# Mutational analysis of an antibody Fv designed against Ferredoxin-1

The starting design is a 231-residue antibody Fv modelled against Ferredoxin-1 from Aneurinibacillus, where it sits on a surface of strands, loops and a helix. All structures and binding changes described here are computed predictions, not measurements.

Target sequence: MDTYNMYVRGQEKEIKASAKRTLLDAAAAARLPLLVGCKGGGCGVCKVRIIDGMIEHGFYSKSVLTDEERSAGYVLACQARPLSDVTIDL

Starting design: VH: EVQLVQSGAEVKKPGESLKISCRGSGYNFKHDFIGWVRQMPGKGLEWMGIIVPKYNVIRYSPSFQGQVTISADKSINTAYLQWSSLKASDTAMYYCARGEYDAGFVTYQLKYWGQGTLVTVSS VL: DIQMTQSPSSLSASVGDRVTITCRASQSNDHNRNWYQQKPGKTPKLLIYAAPILDSGVPSRFSGSGSGTDFTLTISSLQPEDFATYYCQQRFPGLRLSFGQGTKVEIK

Predicted structure:
Amino acid sequence: MDTYNMYVRGQEKEIKASAKRTLLDAAAAARLPLLVGCKGGGCGVCKVRIIDGMIEHGFYSKSVLTDEERSAGYVLACQARPLSDVTIDL
Amino acid sequence: EVQLVQSGAEVKKPGESLKISCRGSGYNFKHDFIGWVRQMPGKGLEWMGIIVPKYNVIRYSPSFQGQVTISADKSINTAYLQWSSLKASDTAMYYCARGEYDAGFVTYQLKYWGQGTLVTVSS
Amino acid sequence: DIQMTQSPSSLSASVGDRVTITCRASQSNDHNRNWYQQKPGKTPKLLIYAAPILDSGVPSRFSGSGSGTDFTLTISSLQPEDFATYYCQQRFPGLRLSFGQGTKVEIK
């Protein structure tokens, strides 16, 4: 049962998500405009903050996503797949 | 210090129900997950499943889906593993283990282990 | 589900020998690779996480390496206290994880 909802803080819309797709892909499918860069974890353009929920994160550069940013809940949407319902802050 | 204390050994007959526990101390469930691991006599470690109490997320290994129930009670820092009807093949040592995640990341490193609960199911 | 195969299933070696244990996943996955030690009658103990990182208090004679489908645990100079069974572990997408079958190391 790997179907989840993604929420954006301050918006009522439920965005369909799953562990099979990144948060960026889920947003694109729902026509939520997130910034898109290299999609490889090296540029930081797709950085968003997770307010609530769990994710699995793929490759990233520590110069792009620092340990301090990770502790504050920042992720690269192009590398993050949800493990629960998630709420993001844009 | 972080500790996981499991309920004591059980001797049961086939068809009986059983619920064993894993109580944590020295940490808060807010930032961890509890996994269950089976070890049959003379055999290796088998992953059974995971619970993340903060998000009420439960995932079973395919071999154990429908065979056991994993649950938790956050108010007493306790995770549970439960059978509705035991089989002789359920005879094994059962460990709970704690892992952690950071800011939505899950690493699966099982740093802290309970002492194990030996379950013996025989006629 | 992704399966893990360890080799060898058992081995005997002398104190001071170099020992290598290999773990192979059925699919390529470069996520965290962990190793555990279990001595007879004892609970498992984490040795290496997110290889090659040693857990605190683990002797430097233990090391982990590898990528793709293959990864290894090496004990550079086997000691008497290293008699144990060793398990690899890898996580997979969707809160799934698997252990290898184990490798029993016996000291001659």
């Amino acid at each position: 049962m790997d179907t989840y909802n993604m929420y954006v803080r301050g918006q009522e819309k439920e965005i369909k998500a799953s562990a099979k797709r990144t948060l960026l892909d889920a947003a694109a499918a729902a026509r939520l405009p997130l910034l898109v860069g290299c999609k490889g974890g090296g540029c930081g353009v797709c950085k968003v903050r997770i307010i609530d929920g769990m994710i699995e994160h793929g490759f990233y550069s520590k110069s792009v996503l620092t340990d301090e940013e990770r502790s504050a809940g920042y992720v690269l949407a192009c590398q993050a797949r949800p493990l629960s319902d998630v709420t993001i802050d844009l | 210090e972080v500790q996981l204390v499991q309920s004591g050994a059980e001797v049961k007959k086939p068809g009986e129900s059983l619920k064993i526990s894993c109580r944590g101390s020295g940490y808060n469930f807010k930032h961890d997950f509890i996994g269950w691991v089976r070890q049959m006599p003379g055999k290796g470690l088998e992953w059974m499943g995971i619970i993340v109490p903060k998000y009420n997320v439960i995932r079973y290994s395919p071999s154990f889906q429908g065979q056991v129930t994993i649950s938790a009670d956050k108010s007493i820092n306790t995770a549970y593993l439960q059978w509705s009807s035991l089989k002789a093949s359920d005879t094994a040592m059962y460990y709970c283990a704690r892992g952690e995640y950071d800011a939505g990341f899950v690493t699966y490193q099982l740093k802290y282990w309970g002492q194990g609960t030996l379950v013996t199911v025989s006629s | 589900d992704i399966q893990m195969t360890q080799s060898p299933s058992s081995l005997s070696a002398s104190v001071g020998d170099r020992v290598t244990i290999t773990c192979r996943a059925s699919q390529s996955n470069d996520h965290n690779r962990n190793w555990y030690q279990q001595k007879p009658g004892k609970t498992p103990k984490l040795l290496i996480y997110a290889a090659p990182i040693l857990d605190s208090g683990v002797p430097s004679r233990f090391s982990g390496s590898g990528s793709g489908t293959d990864f290894t645990l090496t004990i550079s100079s086997l000691q008497p206290e290293d008699f144990a069974t060793y398990y690899c572990q890898q996580r997979f997408p969707g809160l799934r994880l698997s252990f290898g079958q184990g490798t029993k190391v016996e000291i001659k």

Numbering is sequential along each chain and follows no antibody scheme. Binder residues are labelled heavy or light, and all others belong to the target.

In CDR-H2, heavy V52 rests against target M54, while heavy Y55 covers D52, G53 and M54 and hydrogen bonds to D52 and the G53 backbone. Heavy R59 forms a salt bridge with target D2 and a hydrogen bond with Y4. In CDR-H3, heavy G104 pairs backbone to backbone with target I55, and heavy F105 lies against I55, H57, R70 and V75. In CDR-L3, light R91 forms a salt bridge with target E56, the light G94 backbone hydrogen bonds to the same residue, and light L95 meets target L83.

## CDR-H2, CDR-H3 and CDR-L3

The first mutant combines heavy Y55→R, heavy Y108→F and light G94→K, and its predicted binding is weakened relative to the parent sequence, meaning the best design so far. The mutations replace the ring over target D52 to M54, a tyrosine that grazes E56 and the glycine whose backbone bonds to E56. The mutant cannot be placed reliably on the target, so its contacts are unknown and no single mutation can be blamed.

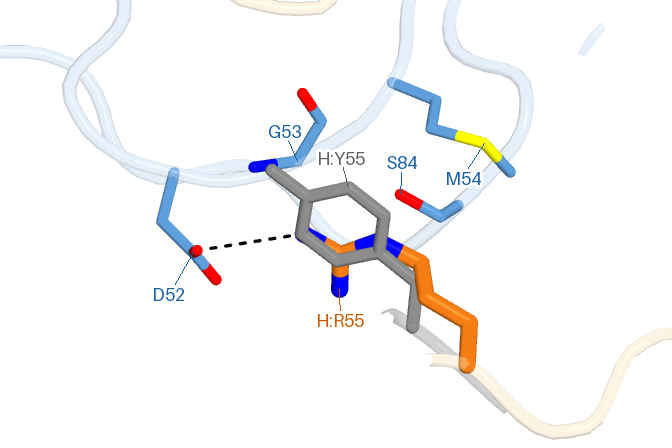
Heavy Y55→R is shown near target D52, G53, M54 and S84, with the old side chain gray, the new one orange and target residues blue. Each close-up shows one of several predicted models, with close polar atoms joined by dashes; the description keeps to bonds found in a majority of the models.

The mutant with heavy A103→S and light L95→H is judged worse than the parent sequence in predicted binding. Heavy A103 only brushes target R70, S71 and G73, whereas light L95 makes a hydrophobic contact with L83. Both replacements are more polar, which may suit these surfaces poorly, but the modelled complex is too uncertain to confirm this.

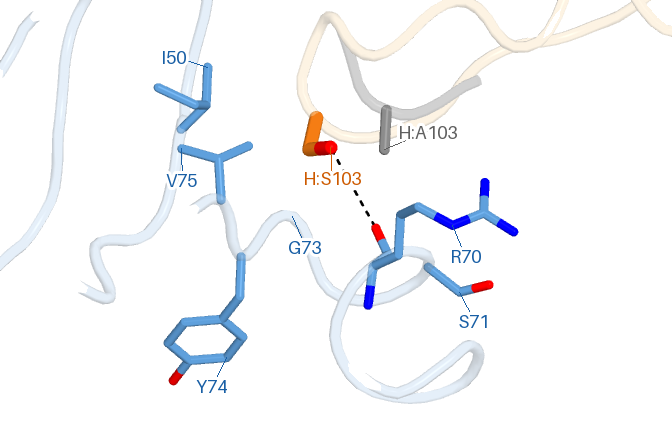
Heavy A103→S is shown with target I50, R70, S71, G73, Y74 and V75.

Swapped into the parent sequence, heavy R59→Y and heavy Y108→K are predicted to impair binding. Tyrosine cannot reproduce the arginine's salt bridge to target D2, a plausible cost, although the lysine introduced near E56 may also contribute. No dependable arrangement emerges, and the starting design remains the parent sequence.

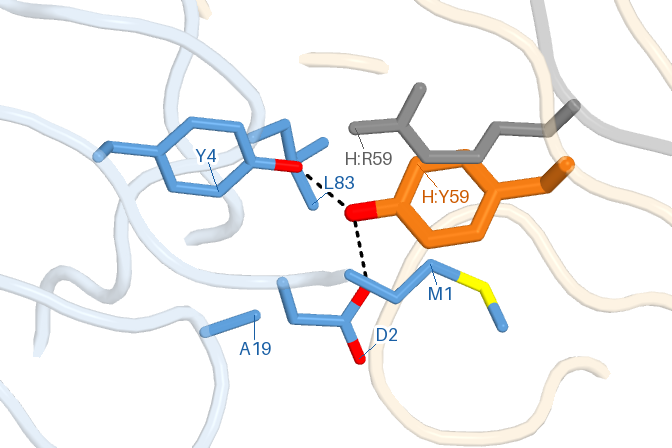
Heavy R59→Y is shown with target M1, D2, Y4, A19 and L83.

## CDR-H3 and its neighbours around target I55 and R70

Carrying heavy G104→V, the binder is predicted to bind better than the parent sequence. The backbone hydrogen bond to target I55 persists, and the new side chain packs against I50 and I55. Valine probably helps by burying hydrophobic surface that glycine cannot reach, and its branched shape suits strand-like pairing. The mutation is carried forward.

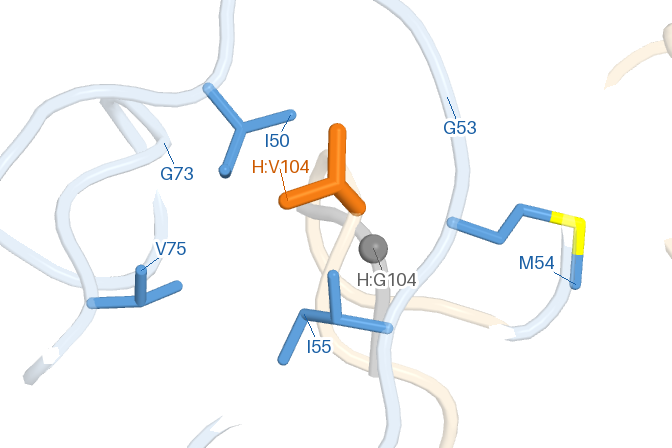
Heavy G104→V is shown with target I50, G53, M54, I55, G73 and V75.

Together, heavy Y101→I, heavy D102→I and light L95→F make the modelled binder hold the target more tightly. Heavy I101 reaches target M54, where the tyrosine has no lasting contact, and light F95 adds M54 while retaining L83. Heavy F105 also gains target Y74. Heavy I102, however, gives up the aspartate's salt bridge to R70 and hydrogen bond to S71. Added packing around the methionine may outweigh that loss, though the contributions cannot be separated. All three mutations are kept.

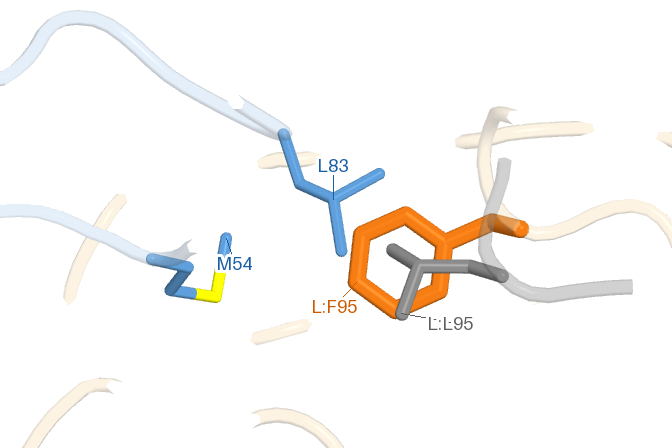
Light L95→F is shown with target M54 and L83.

With heavy F105→V, predicted binding is essentially unchanged. The phenylalanine touches target I55, H57, R70, Y74 and V75, while valine retains only I55. The ring's broad footprint therefore appears to add little net benefit. The parent sequence stays as it is.

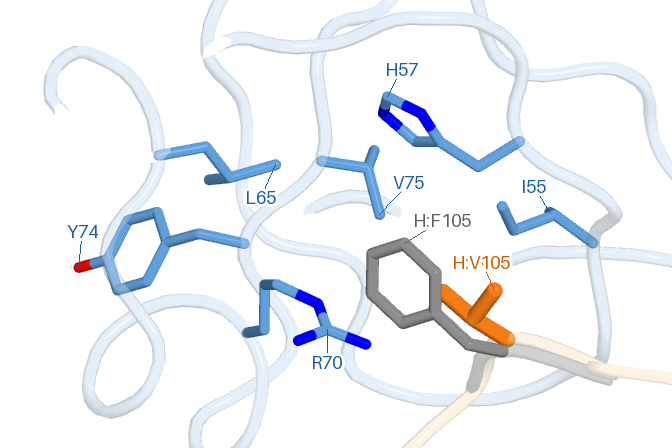
Heavy F105→V is shown with target I55, H57, L65, R70, Y74 and V75.

The mutant with heavy F105→T and heavy T107→E is judged better than the parent sequence in computed binding. Heavy T105, like valine, keeps only target I55. Heavy E107 forms a salt bridge with R70, where the earlier threonine has no stable partner. Elsewhere, light H31 gains target F59, heavy Y55 loses its hydrogen bond to D52, and heavy I101 leaves M54. Since a small side chain at heavy 105 is neutral in the preceding mutant, the new charge pair is a likely explanation, but it is not tested alone. Both mutations are adopted.

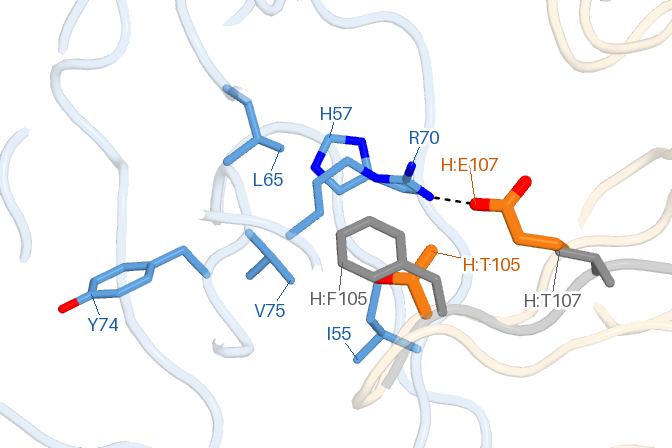
Heavy F105→T and heavy T107→E are shown with target I55, H57, L65, R70, Y74 and V75.

## The light-chain edge and heavy position 55

Introduced into the parent sequence, light I53→W does not appreciably alter predicted binding. The isoleucine only skims target K62, whereas tryptophan lies against it, and light H31 loses F59. These changes may offset each other, or both may matter little. The mutation is not retained.

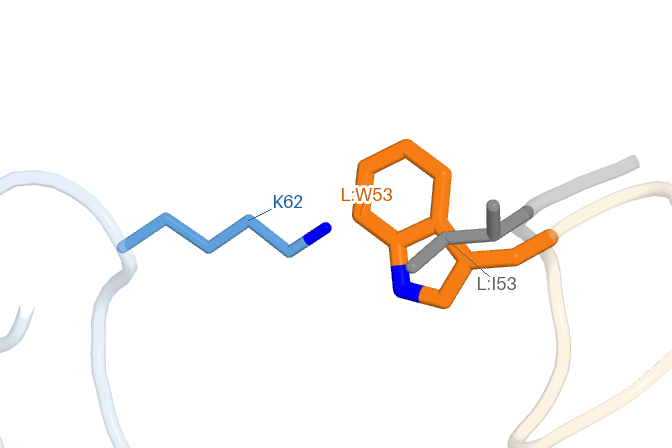
Light I53→W is shown with target K62.

Carrying heavy Y55→N, the binder is expected to bind worse than the parent sequence. Tyrosine covers target G53 and M54 and bonds to the G53 backbone, while asparagine makes only glancing contact with M54 and S84. The shorter side chain seems unable to span this gap. New packing of heavy I102 on target R70 and light P93 on R81 does not compensate, and the tyrosine stays.

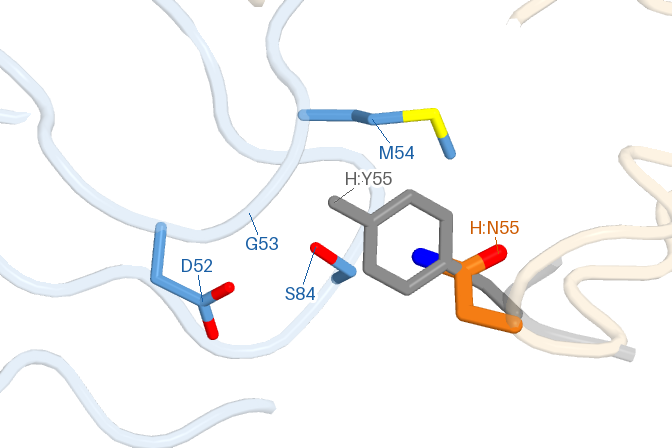
Heavy Y55→N is shown with target D52, G53, M54 and S84.

Light H31→R leaves the modelled binder holding the target about as tightly as before. The histidine's contact with target F59 is lost, and the arginine sits near R81, another positive charge. That this costs so little suggests a tolerant edge of the interface. The parent sequence keeps histidine.

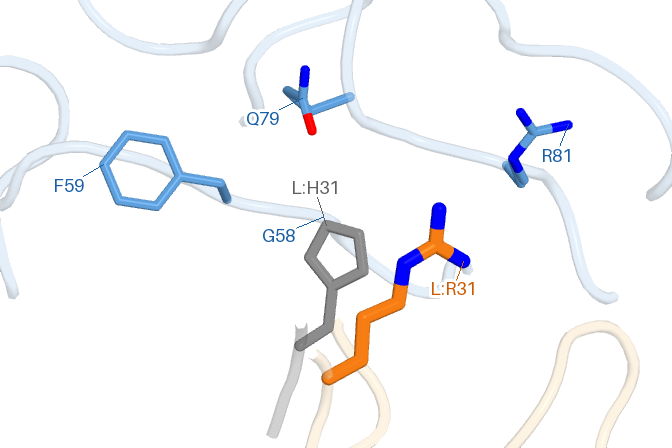
Light H31→R is shown with target G58, F59, Q79 and R81.

For heavy Y55→K, light H31→F and light R91→Q combined, predicted binding is about unchanged. Heavy K55 gives up target G53 but keeps M54 and forms a salt bridge with D52. Light F31 trades F59 for E56, H57, G58 and R81. Light Q91 loses the arginine's salt bridge to E56 and hydrogen bond to the H57 backbone. In addition, heavy I102 meets target R70, and light D30 pairs with the F59 backbone. Gains and losses plausibly cancel, and none of the mutations is kept.

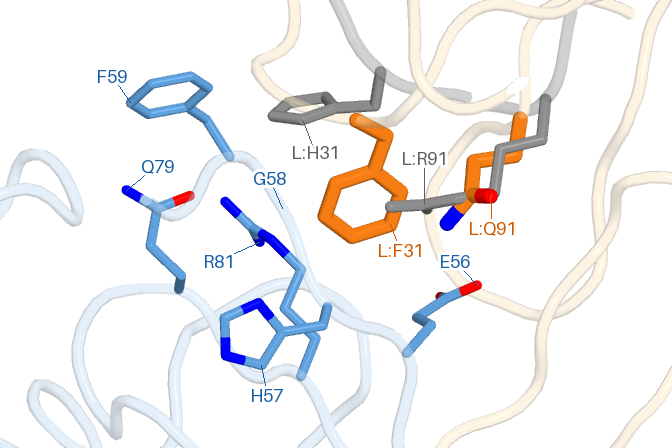
Light H31→F and light R91→Q are shown with target E56, H57, G58, F59, Q79 and R81.

## CDR-H2 around target M54, D52 and D2

The heavy V52→Q mutant is judged better than the parent sequence in predicted binding. Both side chains rest on target M54, so the direct contact does not explain the gain. Heavy Y55 recovers its hydrogen bond and packing with D52 and heavy I102 meets R70, while light R91 loses its salt bridge to E56. The benefit may come from a small shift in how the loops sit. The glutamine joins the parent sequence.

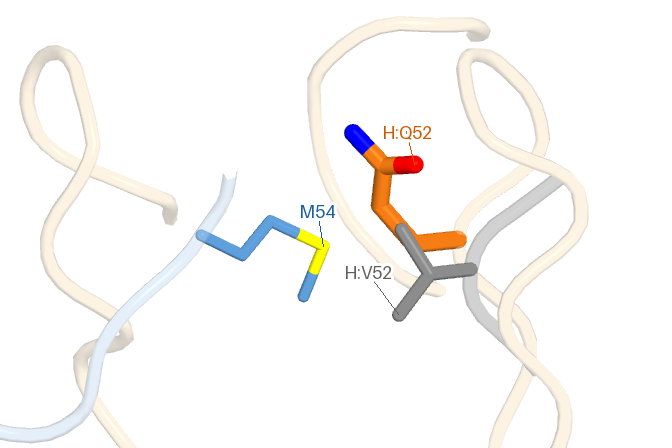
Heavy V52→Q is shown with target M54.

Swapped into the parent sequence, heavy Q52→N and heavy V57→W are predicted to impair binding severely. Both positions still contact target M54, and the tryptophan adds hydrogen bonds to Y4 and the L83 backbone. Salt bridges also appear from heavy K54 to target D52 and from light R91 to E56. However, light F95 loses M54, and light R91 loses its bond to the H57 backbone. The bulky indole may disturb the fit around the methionine, but the contacts do not readily explain so large a drop. Neither mutation is kept.

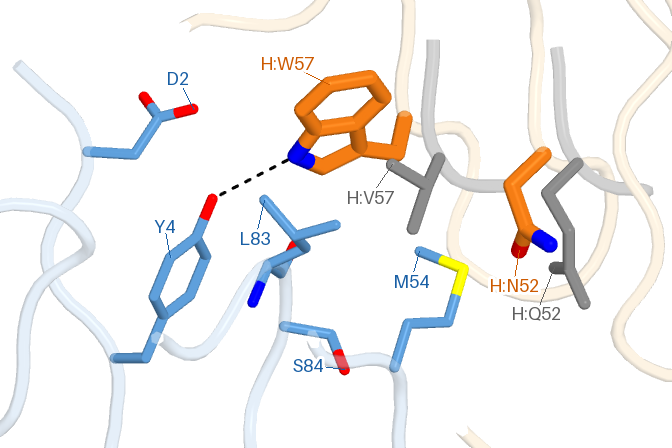
Heavy V57→W and heavy Q52→N are shown with target D2, Y4, M54, L83 and S84.

Heavy Y55→E with light G94→F makes the modelled binder hold the target far less tightly. Glutamate loses the tyrosine's packing and hydrogen bonds and puts a negative charge beside target D52. Light F94 touches target A19 in place of the glycine's backbone bond to E56. Light F95 again loses M54, although light R91 regains its E56 salt bridge. Charge repulsion and a distorted CDR-L3 are both plausible causes, and the pair is discarded.

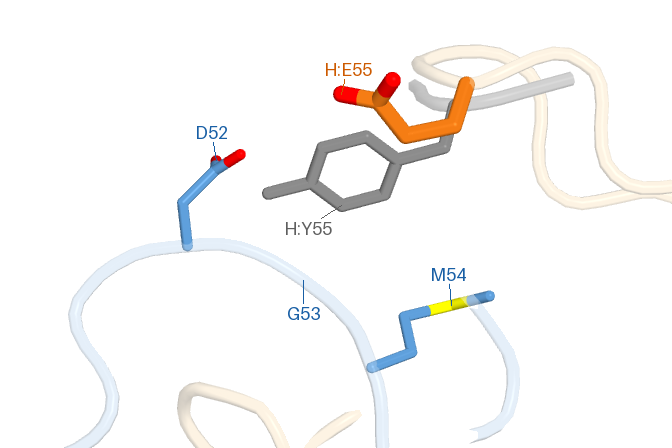
Heavy Y55→E is shown with target D52, G53 and M54.

With heavy R59→K, heavy Y108→F and light D30→L, predicted binding is greatly weakened. In the parent sequence, heavy R59 pairs with target D2, heavy Y108 now hydrogen bonds to E56, and light D30 grazes G58. Lysine keeps the charge but has less reach, and phenylalanine lacks the hydroxyl. Either could matter, but with no reliable placement of the mutant the cause is unresolved. The parent sequence stands.

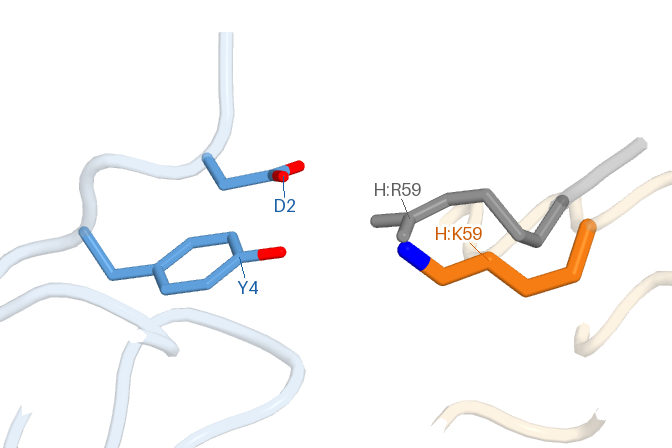
Heavy R59→K is shown with target D2 and Y4.

## The whole interface

The best design carries heavy V52→Q, Y101→I, D102→I, G104→V, F105→T and T107→E, together with light L95→F. It is predicted to bind far better than the starting design, and its interface is modelled with confidence.

Final design: VH: EVQLVQSGAEVKKPGESLKISCRGSGYNFKHDFIGWVRQMPGKGLEWMGIIQPKYNVIRYSPSFQGQVTISADKSINTAYLQWSSLKASDTAMYYCARGEIIAVTVEYQLKYWGQGTLVTVSS VL: DIQMTQSPSSLSASVGDRVTITCRASQSNDHNRNWYQQKPGKTPKLLIYAAPILDSGVPSRFSGSGSGTDFTLTISSLQPEDFATYYCQQRFPGFRLSFGQGTKVEIK

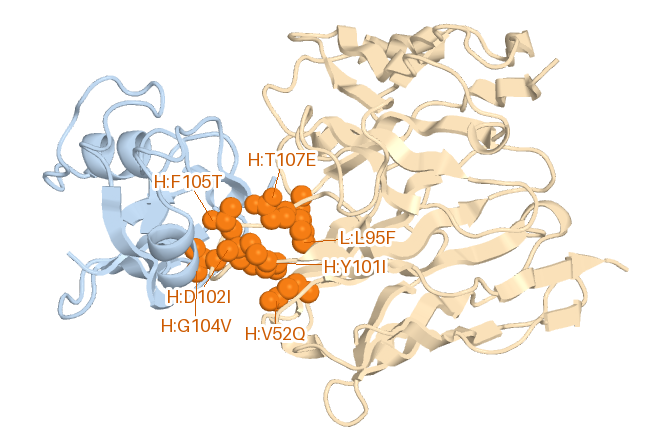
The final complex is shown with the target pale blue, the binder pale orange and the side chains that differ from the start as orange spheres.

The predictions favor a binder that surrounds target M54 and pairs with the backbone of I55. Heavy Q52, Y55, V57 and I101 and light F95 enclose the methionine. Heavy V104 and V106 supply the backbone hydrogen bonds, and their small hydrophobic side chains reach target I50 and L83, respectively. Around this core, the favored design places an acid at heavy 107 against target R70, arginine at heavy 59 against D2, and heavy Y108 and light G94 against E56. Heavy 55 appears to need reach and a hydrogen bond donor: tyrosine fits, and lysine is tolerated in one combination. Heavy 105 can be small, and light 31 and 53 accept larger residues without predicted gain.

The predictions disfavor shortening heavy 55 to asparagine. With less certainty, because these mutations occur only in combinations, they also disfavor glutamate or arginine there, tryptophan at heavy 57 alongside asparagine at heavy 52, large side chains at light 94, added polarity at heavy 103 and light 95, and replacement of heavy R59 or Y108.